# Reshaping a minibinder against cytidine deaminase

The surface in question is a mostly loop-built patch on a cytidine deaminase from Sphingomonadales, offering aromatic rings, exposed backbone and charges of both signs. The binder was a helical miniprotein of 64 residues. All structures and outcomes here came from a prediction model, and real binding may differ.

Target sequence: MTDNAKLLVEAARKAALNAYAPYSRFAVGAAVMLADGEIVSAANFENASYGLSLCAETVAMAMIGNAGKLDQVVAIGITGSMIGAKSDAPILPCGRCRQILNEAAQRGKRDLAIYCAGSEGDTTQTYSLSELLPHAFGPADLGL

Starting binder: GDERVVEQIRFLYEDMGGRPDHRILAARRLAEVAEQDPAAGQRILDRLIAEYPTLEELYAELTR

Folding the sequences together gives this model.
């Protein structure tokens, strides 16, 4: 596990402790690294109208966008498990969040590193955003 | 009606990206519908079970 992966996974695990997830009871944390080494982290933010729930990645990306730094995103760590549980099973970004991350990747003109881990343990799966969203922009994606 | 609930569950289960927290929320929505109207809950599960087999498992856990 690279130094950035360790740093982001640990930050994401800490952030997951702040999850508002009374409905799923599944806490997710995300930690986004910016080009200058700054880390912005967040946790999932559920709503009683379940479709309004925000993923941890979305909350972190909204904070970054509001700070005017959307073009500076370089990597993200994501963790999660049931609240109160310990799991080494990696958590991948959801489809909506892959698309939200793609906005940042294109603004910064770089692929993103994505580090996926559980709430504990040393198991880490590493992806690039392009591996997880290979058809982000094309005529077929738009029904052309 | 059934179609509105089916669309809500598909959105939570698949369209939000299929992560465990979203799929648990989908199962909870189905359980809420079934609590108010067991026949509607069963009809909706029957429609979705072939597409989303883990929905049945999560739903069973929530409804005991």
């Amino acid at each position: 596990m690279t130094d950035n992966a360790k740093l982001l996974v640990e930050a994401a695990r800490k952030a997951a402790l702040n999850a508002y997830a009374p409905y799923s009871r599944f806490a997710v944390g995300a930690a986004v690294m910016l080009a200058d080494g700054e880390i912005v982290s967040a946790a999932n933010f559920e709503n009683a109208s379940y479709g309004l729930s925000l993923c941890a990645e979305t909350v972190a990306m909204a904070m970054i966008g509001n700070a005017g730094k959307l073009d500076q995103v370089v990597a993200i760590g994501i963790t999660g498990s049931m609240i109160g549980a310990k799991s080494d099973a990696p958590i991948l970004p959801c489809g909506r969040c892959r698309q939200i991350l793609n906005e940042a990747a294109q603004r910064g003109k770089r692929d993103l590193a994505i580090y996926c881990a559980g709430s504990e343990g040393d198991t880490t799966q590493t992806y690039s955003l392009s591996e997880l969203l290979p058809h982000a922009f094309g005529p077929a994606d738009l029904g052309l | 009606g059934d179609e509105r609930v089916v669309e809500q569950i598909r959105f939570l289960y698949e369209d939000m990206g299929g992560r465990p927290d979203h799929r648990i929320l989908a199962a909870r929505r189905l359980a809420e519908v079934a609590e108010q109207d067991p026949a509607a809950g069963q009809r909706i599960l029957d429609r979705l079970i072939a597409e989303y087999p883990t929905l049945e498992e999560l739903y069973a856990e929530l409804t005991r």

The binder's first helix lay against target Tyr50, Gly51 and Arg96, and its second against Tyr23, Ser24, Phe26 and Tyr50. From the loop between them, binder Arg19 reached target Glu57. Each mutant was compared with the parent sequence, meaning the best design up to that point.

## 1. D21H

Binder Asp21 rested on target Phe26, close to the like charge of Glu46. Carrying D21H, the design was probably a weaker binder than the parent sequence. The model could not place it reliably, so removing the charge was not enough; perhaps the ring was too bulky.

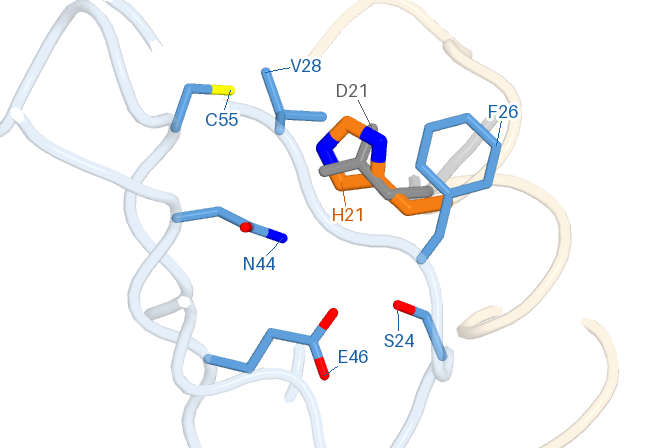
D21H near target Phe26 and Glu46, with the old side chain gray, the new one orange and target residues blue. The close-ups each come from a single predicted structure, whose polar contacts are dashed; the discussion ignores those that don't recur across predictions.

## 2. F11Y+R19K+R28Y

Binder Phe11 lay on target Gly51. Arg19 formed a salt bridge with target Glu57 and a hydrogen bond to the Leu92 backbone, while Arg28 hydrogen-bonded to target Tyr50 and the Tyr23 backbone. The prediction placed this mutant far below the parent sequence, without a dependable pose. Lysine keeps the charge but lacks arginine's branched set of hydrogen-bond donors, which may have contributed.

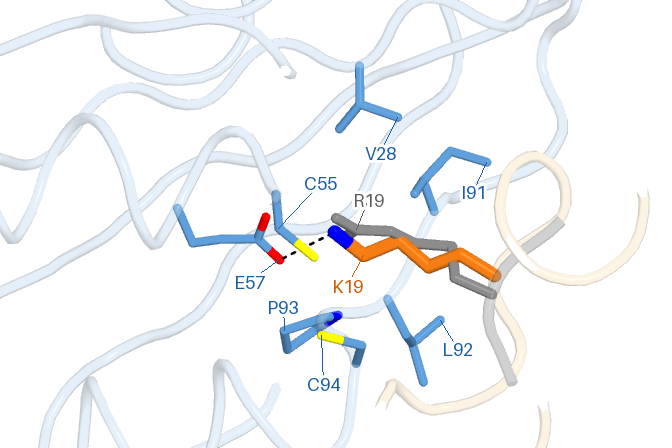
R19K among target Val28, Glu57, Leu92 and Cys94.

## 3. L12M+M16E+P20R

Binder Leu12, Met16 and Pro20 sat against target Tyr50, Arg96 and Phe26, respectively. One would expect this mutant to bind more weakly than the parent sequence. Its position was uncertain, and although glutamate might seem a natural partner for Arg96, the three replacements could not be judged separately.

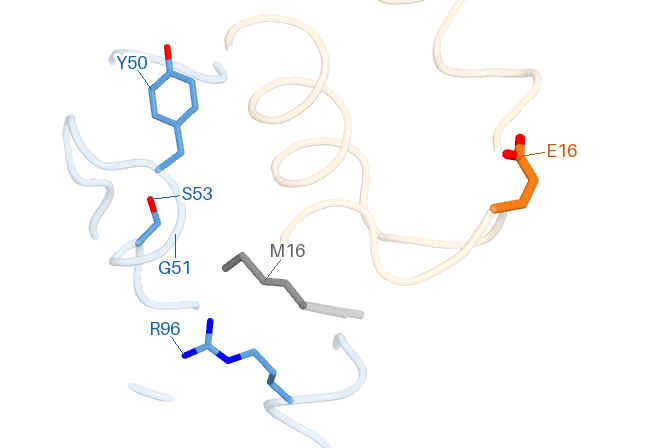
M16E near target Ser53 and Arg96, with the mutant laid onto the earlier pose.

## 4. M16K

Here binder Met16, which leaned on target Arg96, changed alone. With M16K, predicted binding was about the same, and the parent sequence was retained. The lysine only grazed target Cys94, Gly95 and Arg98. Binder Phe11 picked up Arg96 and Pro20 reached target Ile91, while Arg19 lost target Cys55, so gains may have offset losses.

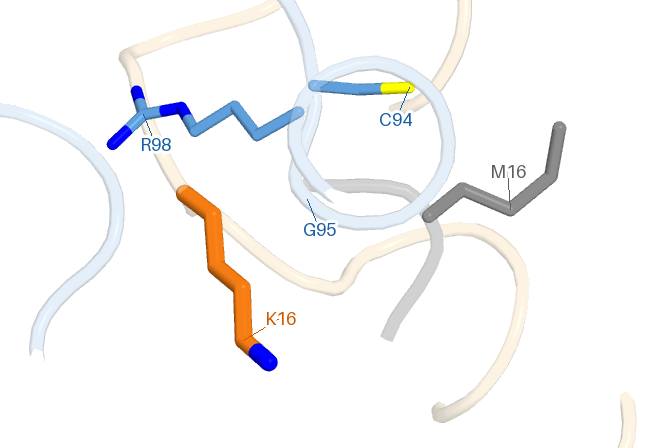
M16K near target Cys94, Gly95 and Arg98, with the old binder laid onto the new pose.

## 5. R19M+D21F+L25A

Besides its polar bonds, binder Arg19 lay along target Val28, Cys55, Ile91 and Cys94. Asp21 touched target Phe26, and Leu25 nestled among target Tyr23, Ser24, Glu46 and Tyr50. The mutant ranked far below the parent sequence in predicted binding, with no trustworthy pose. Methionine cannot form a salt bridge and alanine fills little of leucine's space, either of which could have mattered.

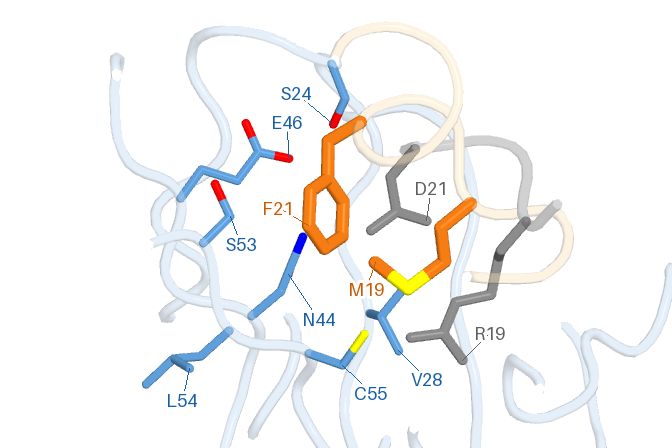
R19M and D21F near target Val28, Asn44, Glu46 and Cys55.

## 6. L12Y+M16F+R28Y

Binder Leu12 contacted target Tyr50, Met16 contacted Arg96, and Arg28 bridged target Tyr23 and Tyr50. Weaker binding would be expected of this mutant than of the parent sequence. No clear pose emerged; the new rings may have been hard to accommodate together, or Arg28's hydrogen bonds may have been missed.

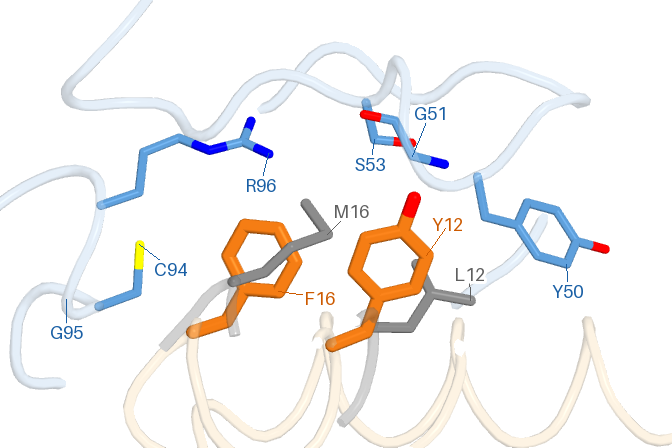
L12Y and M16F near target Tyr50, Gly51 and Arg96.

## 7. P20V

Binder Pro20 began the second helix, against target Phe26. Carrying P20V, the design was probably a stronger binder, and it became the parent sequence. Valine kept the Phe26 contact, and binder Gly17 gained a backbone hydrogen bond with target Gly95. Binder Met16 moved from target Arg96 to Gly51 and Ser53, while Arg19 lost target Cys55 and Ile91. Releasing proline's backbone constraint plausibly let the neighboring loop settle differently.

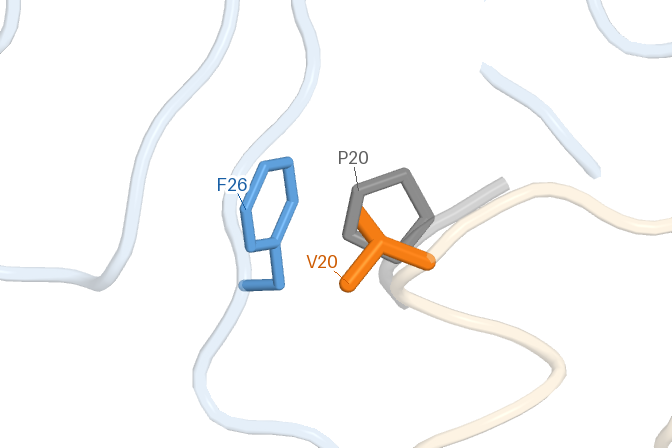
P20V beside target Phe26.

## 8. G17E+R19Y+L25F

Binder Gly17 made the new backbone bond to target Gly95, Arg19 still paired with Glu57, and Leu25 touched target Tyr23, Ser24 and Tyr50. The model put this mutant far below the parent sequence and could not dock it convincingly. Tyrosine cannot supply the salt bridge, and the loop may also have needed glycine's flexibility.

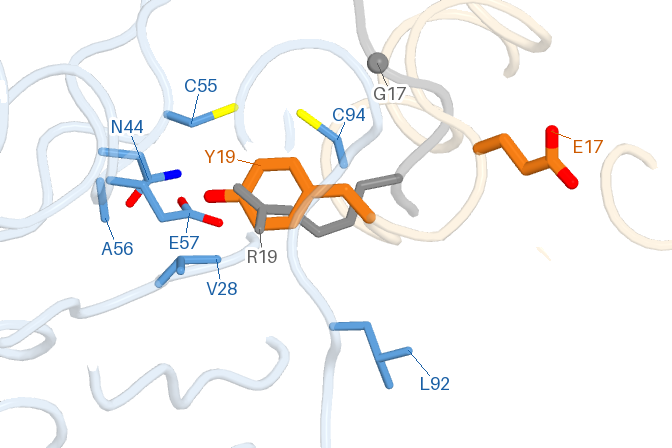
R19Y and G17E near target Val28, Glu57, Leu92 and Cys94.

## 9. L25D+R29Y+E32D

Binder Leu25 and Arg29 both pressed on target Tyr50, and Glu32 hydrogen-bonded to it. One would expect the mutant to bind far more weakly than the parent sequence. Its placement was unresolved. Aspartate at 25 would bring a negative charge near target Glu46, and at 32 it might fall short of Tyr50.

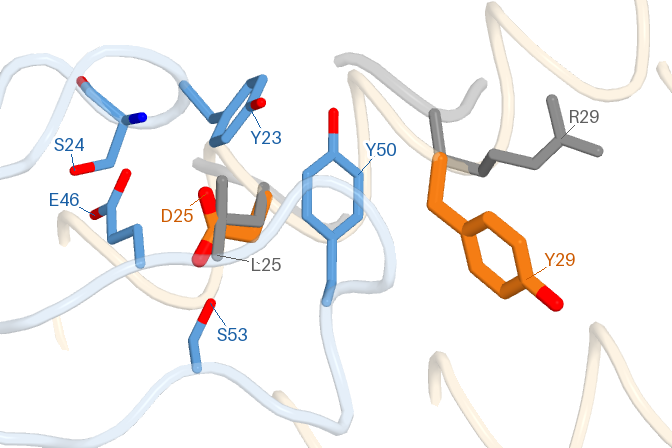
L25D and R29Y near target Tyr23, Glu46 and Tyr50.

## 10. Q8L+L12F+D21N

Binder Gln8 had no lasting target contact, Leu12 lay on target Tyr50, and Asp21 lay on Phe26 near Glu46. This mutant was predicted to bind more strongly and became the parent sequence.

Leu8 brushed target Gly51, Phe12 kept Tyr50, and Asn21 kept Phe26 without the like-charge pairing. Binder Asp15 and Met16 gained backbone hydrogen bonds to target Arg96 and Gly95, respectively. Met16 returned from Gly51 and Ser53 to Arg96, and binder Phe11 eased off Gly51. Neutralizing position 21 without adding histidine's bulk may have helped, as may the ring at 12, but neither was isolated.

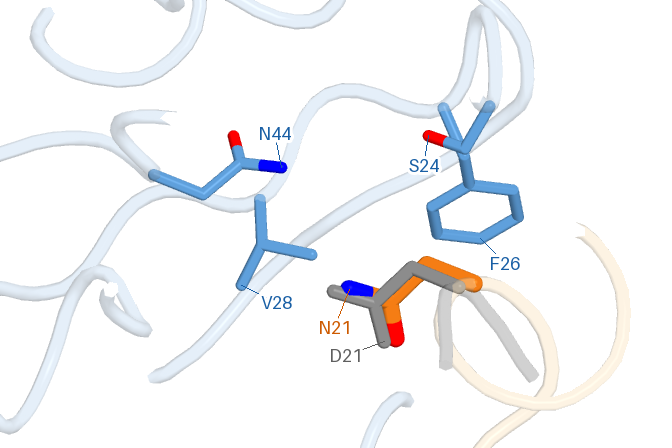
D21N near target Ser24, Phe26, Val28 and Asn44.

## 11. L8F+F12M+R19Y

Binder Leu8 skimmed target Gly51, Phe12 met Tyr50, and Arg19 held Glu57 and the Leu92 backbone. Predicted binding fell far below that of the parent sequence, and no pose was convincing. Loss of the arginine was again a likely contributor.

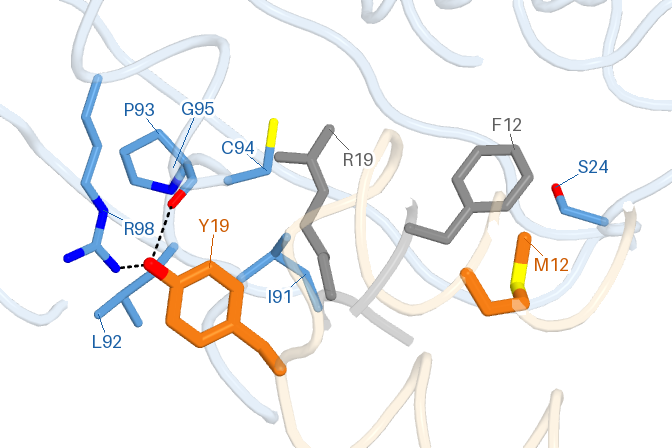
R19Y and F12M, with target Ile91, Leu92, Cys94 and Gly95.

## 12. L8R+F11Y+N21R

Binder Leu8 and Phe11 lightly touched target Gly51, Phe11 also brushed Arg96, and Asn21 sat on target Phe26. Much weaker binding would be expected here than for the parent sequence. The model found no secure placement. Arginine at 21 might have paired with target Glu46, but like histidine and phenylalanine it may have been too large.

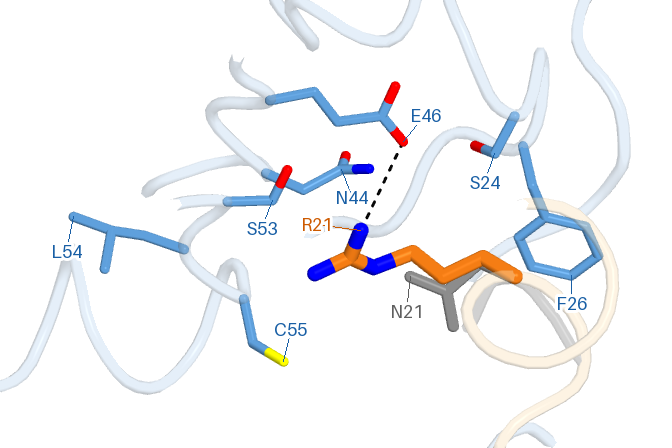
N21R near target Phe26, Asn44 and Glu46.

## 13. F12L+D15K+R28H

Binder Phe12 rested on target Tyr50, Asp15 bonded to Arg96 through the backbone, and Arg28 held target Tyr23 and Tyr50. With these replacements, the design was probably a far weaker binder than the parent sequence, and its pose was unclear. Lysine could repel Arg96, and histidine lacks arginine's reach.

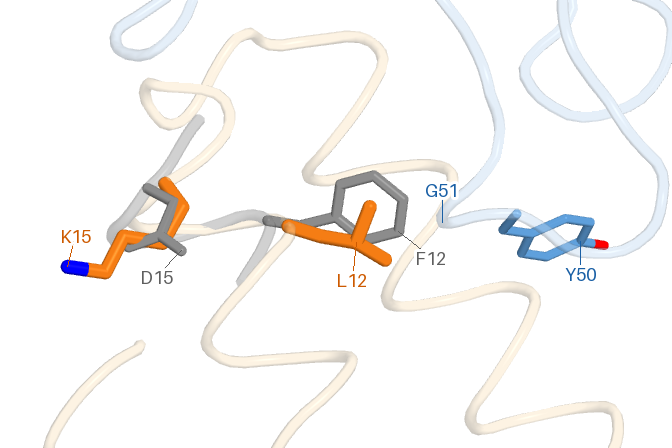
D15K and F12L near target Tyr50 and Gly51, with the mutant laid onto the earlier pose.

## 14. F11L+D15E+I49K

Binder Phe11 grazed target Gly51 and Arg96, Asp15 made its backbone bond to Arg96, and Ile49, in the third helix, had no stable target contact. The prediction placed this mutant above the parent sequence, which it replaced.

Glu15 kept the backbone bond, lay along target Arg96 and formed a salt bridge with it. Leu11 remained peripheral and Lys49 stayed off the interface, while binder Leu8 gained target Tyr50 and Ile24 gained Phe26. Glutamate's extra reach was the likeliest explanation, though it was not tested alone.

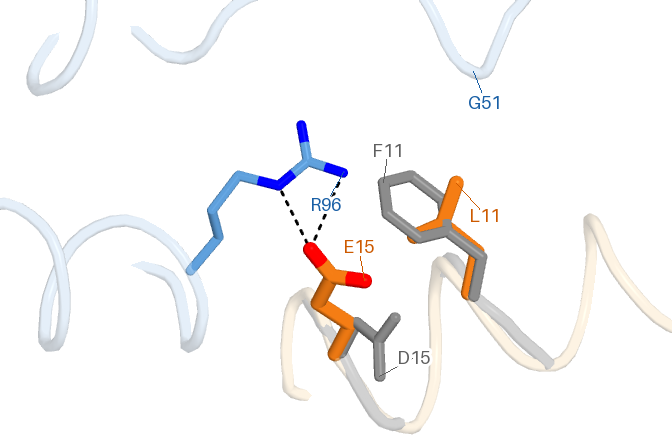
D15E and F11L near target Gly51 and Arg96.

## 15. E15Q+H22Y+I24L

Binder Glu15 paired with target Arg96, His22 touched Cys94, and Ile24 covered Ser24 and Phe26. One would expect this mutant to bind less tightly than the parent sequence. Gln15 retained only the backbone bond, Tyr22 shifted to target Cys55, Leu24 kept both contacts, and binder Phe12 gained target Gly51. The lost salt bridge may explain the decline, although the change at 22 could share the blame.

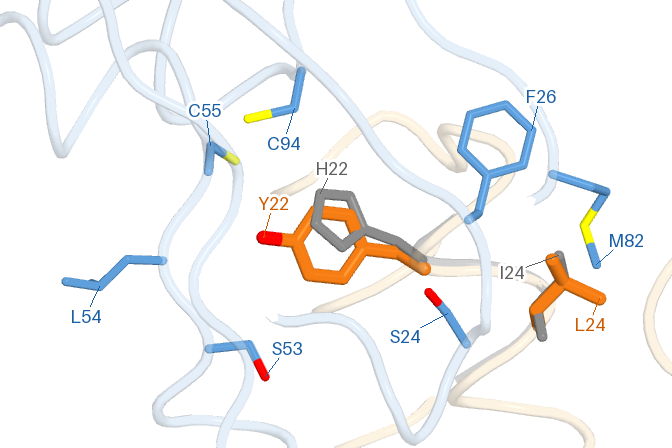
I24L and H22Y near target Ser24, Phe26, Cys55 and Cys94.

## 16. L11Q+G17R+L25N

Binder Leu11 brushed target Gly51 and Arg96, Gly17 skimmed Gly95, and Leu25 sat among target Tyr23, Ser24, Glu46 and Tyr50. This mutant was predicted to bind far more weakly than the parent sequence and had no reliable pose. Asparagine may have suited the aromatic surroundings poorly, and arginine may have strained the loop.

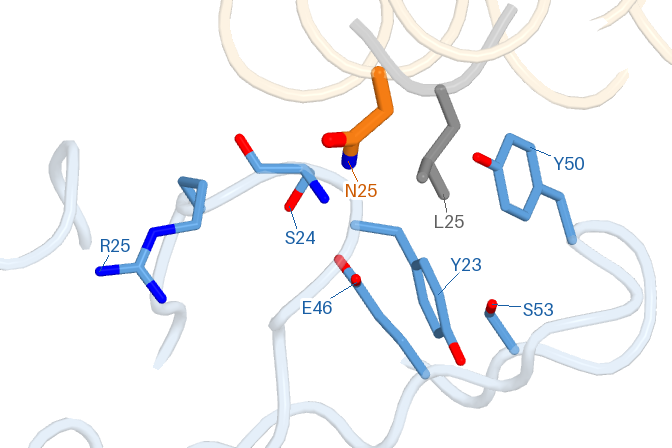
L25N near target Tyr23, Ser24, Glu46 and Tyr50, with the mutant laid onto the earlier pose.

## The best design

Mutant 14 was the best overall, carrying Q8L+F11L+L12F+D15E+P20V+D21N+I49K. Its interface was modelled with confidence, and its predicted binding was far better than that of the starting design.

Final binder: GDERVVELIRLFYEEMGGRVNHRILAARRLAEVAEQDPAAGQRILDRLKAEYPTLEELYAELTR

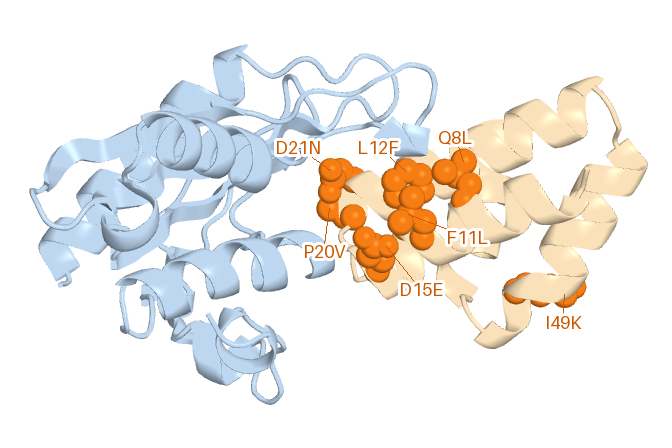
The final complex, with the target pale blue, the binder pale orange and side chains that differ from the start as orange spheres.

## What this target wants

The predictions favored keeping three binder residues: Arg19 for target Glu57 and the Leu92 backbone, Leu25 for the patch between target Tyr23 and Tyr50, and Arg28 for hydrogen bonds to those two residues. Every mutant that altered one of them fared worse, though always with other replacements present.

Around these, the model favored hydrophobic Leu8 and Phe12 against target Tyr50, with binder Arg29 and Glu32 also meeting that ring. At target Phe26 it preferred valine to proline at binder position 20, the only gain traced to a single replacement, alongside a small, neutral Asn21. A glutamate at 15 was long enough to pair with target Arg96, while position 16 tolerated lysine as well as methionine.

The predictions argued against bulky residues at binder position 21, loss of the negative charge at 15, and polar or differently sized residues at 25. More tentatively, they favored leaving Gly17 in the loop that runs past target Gly95.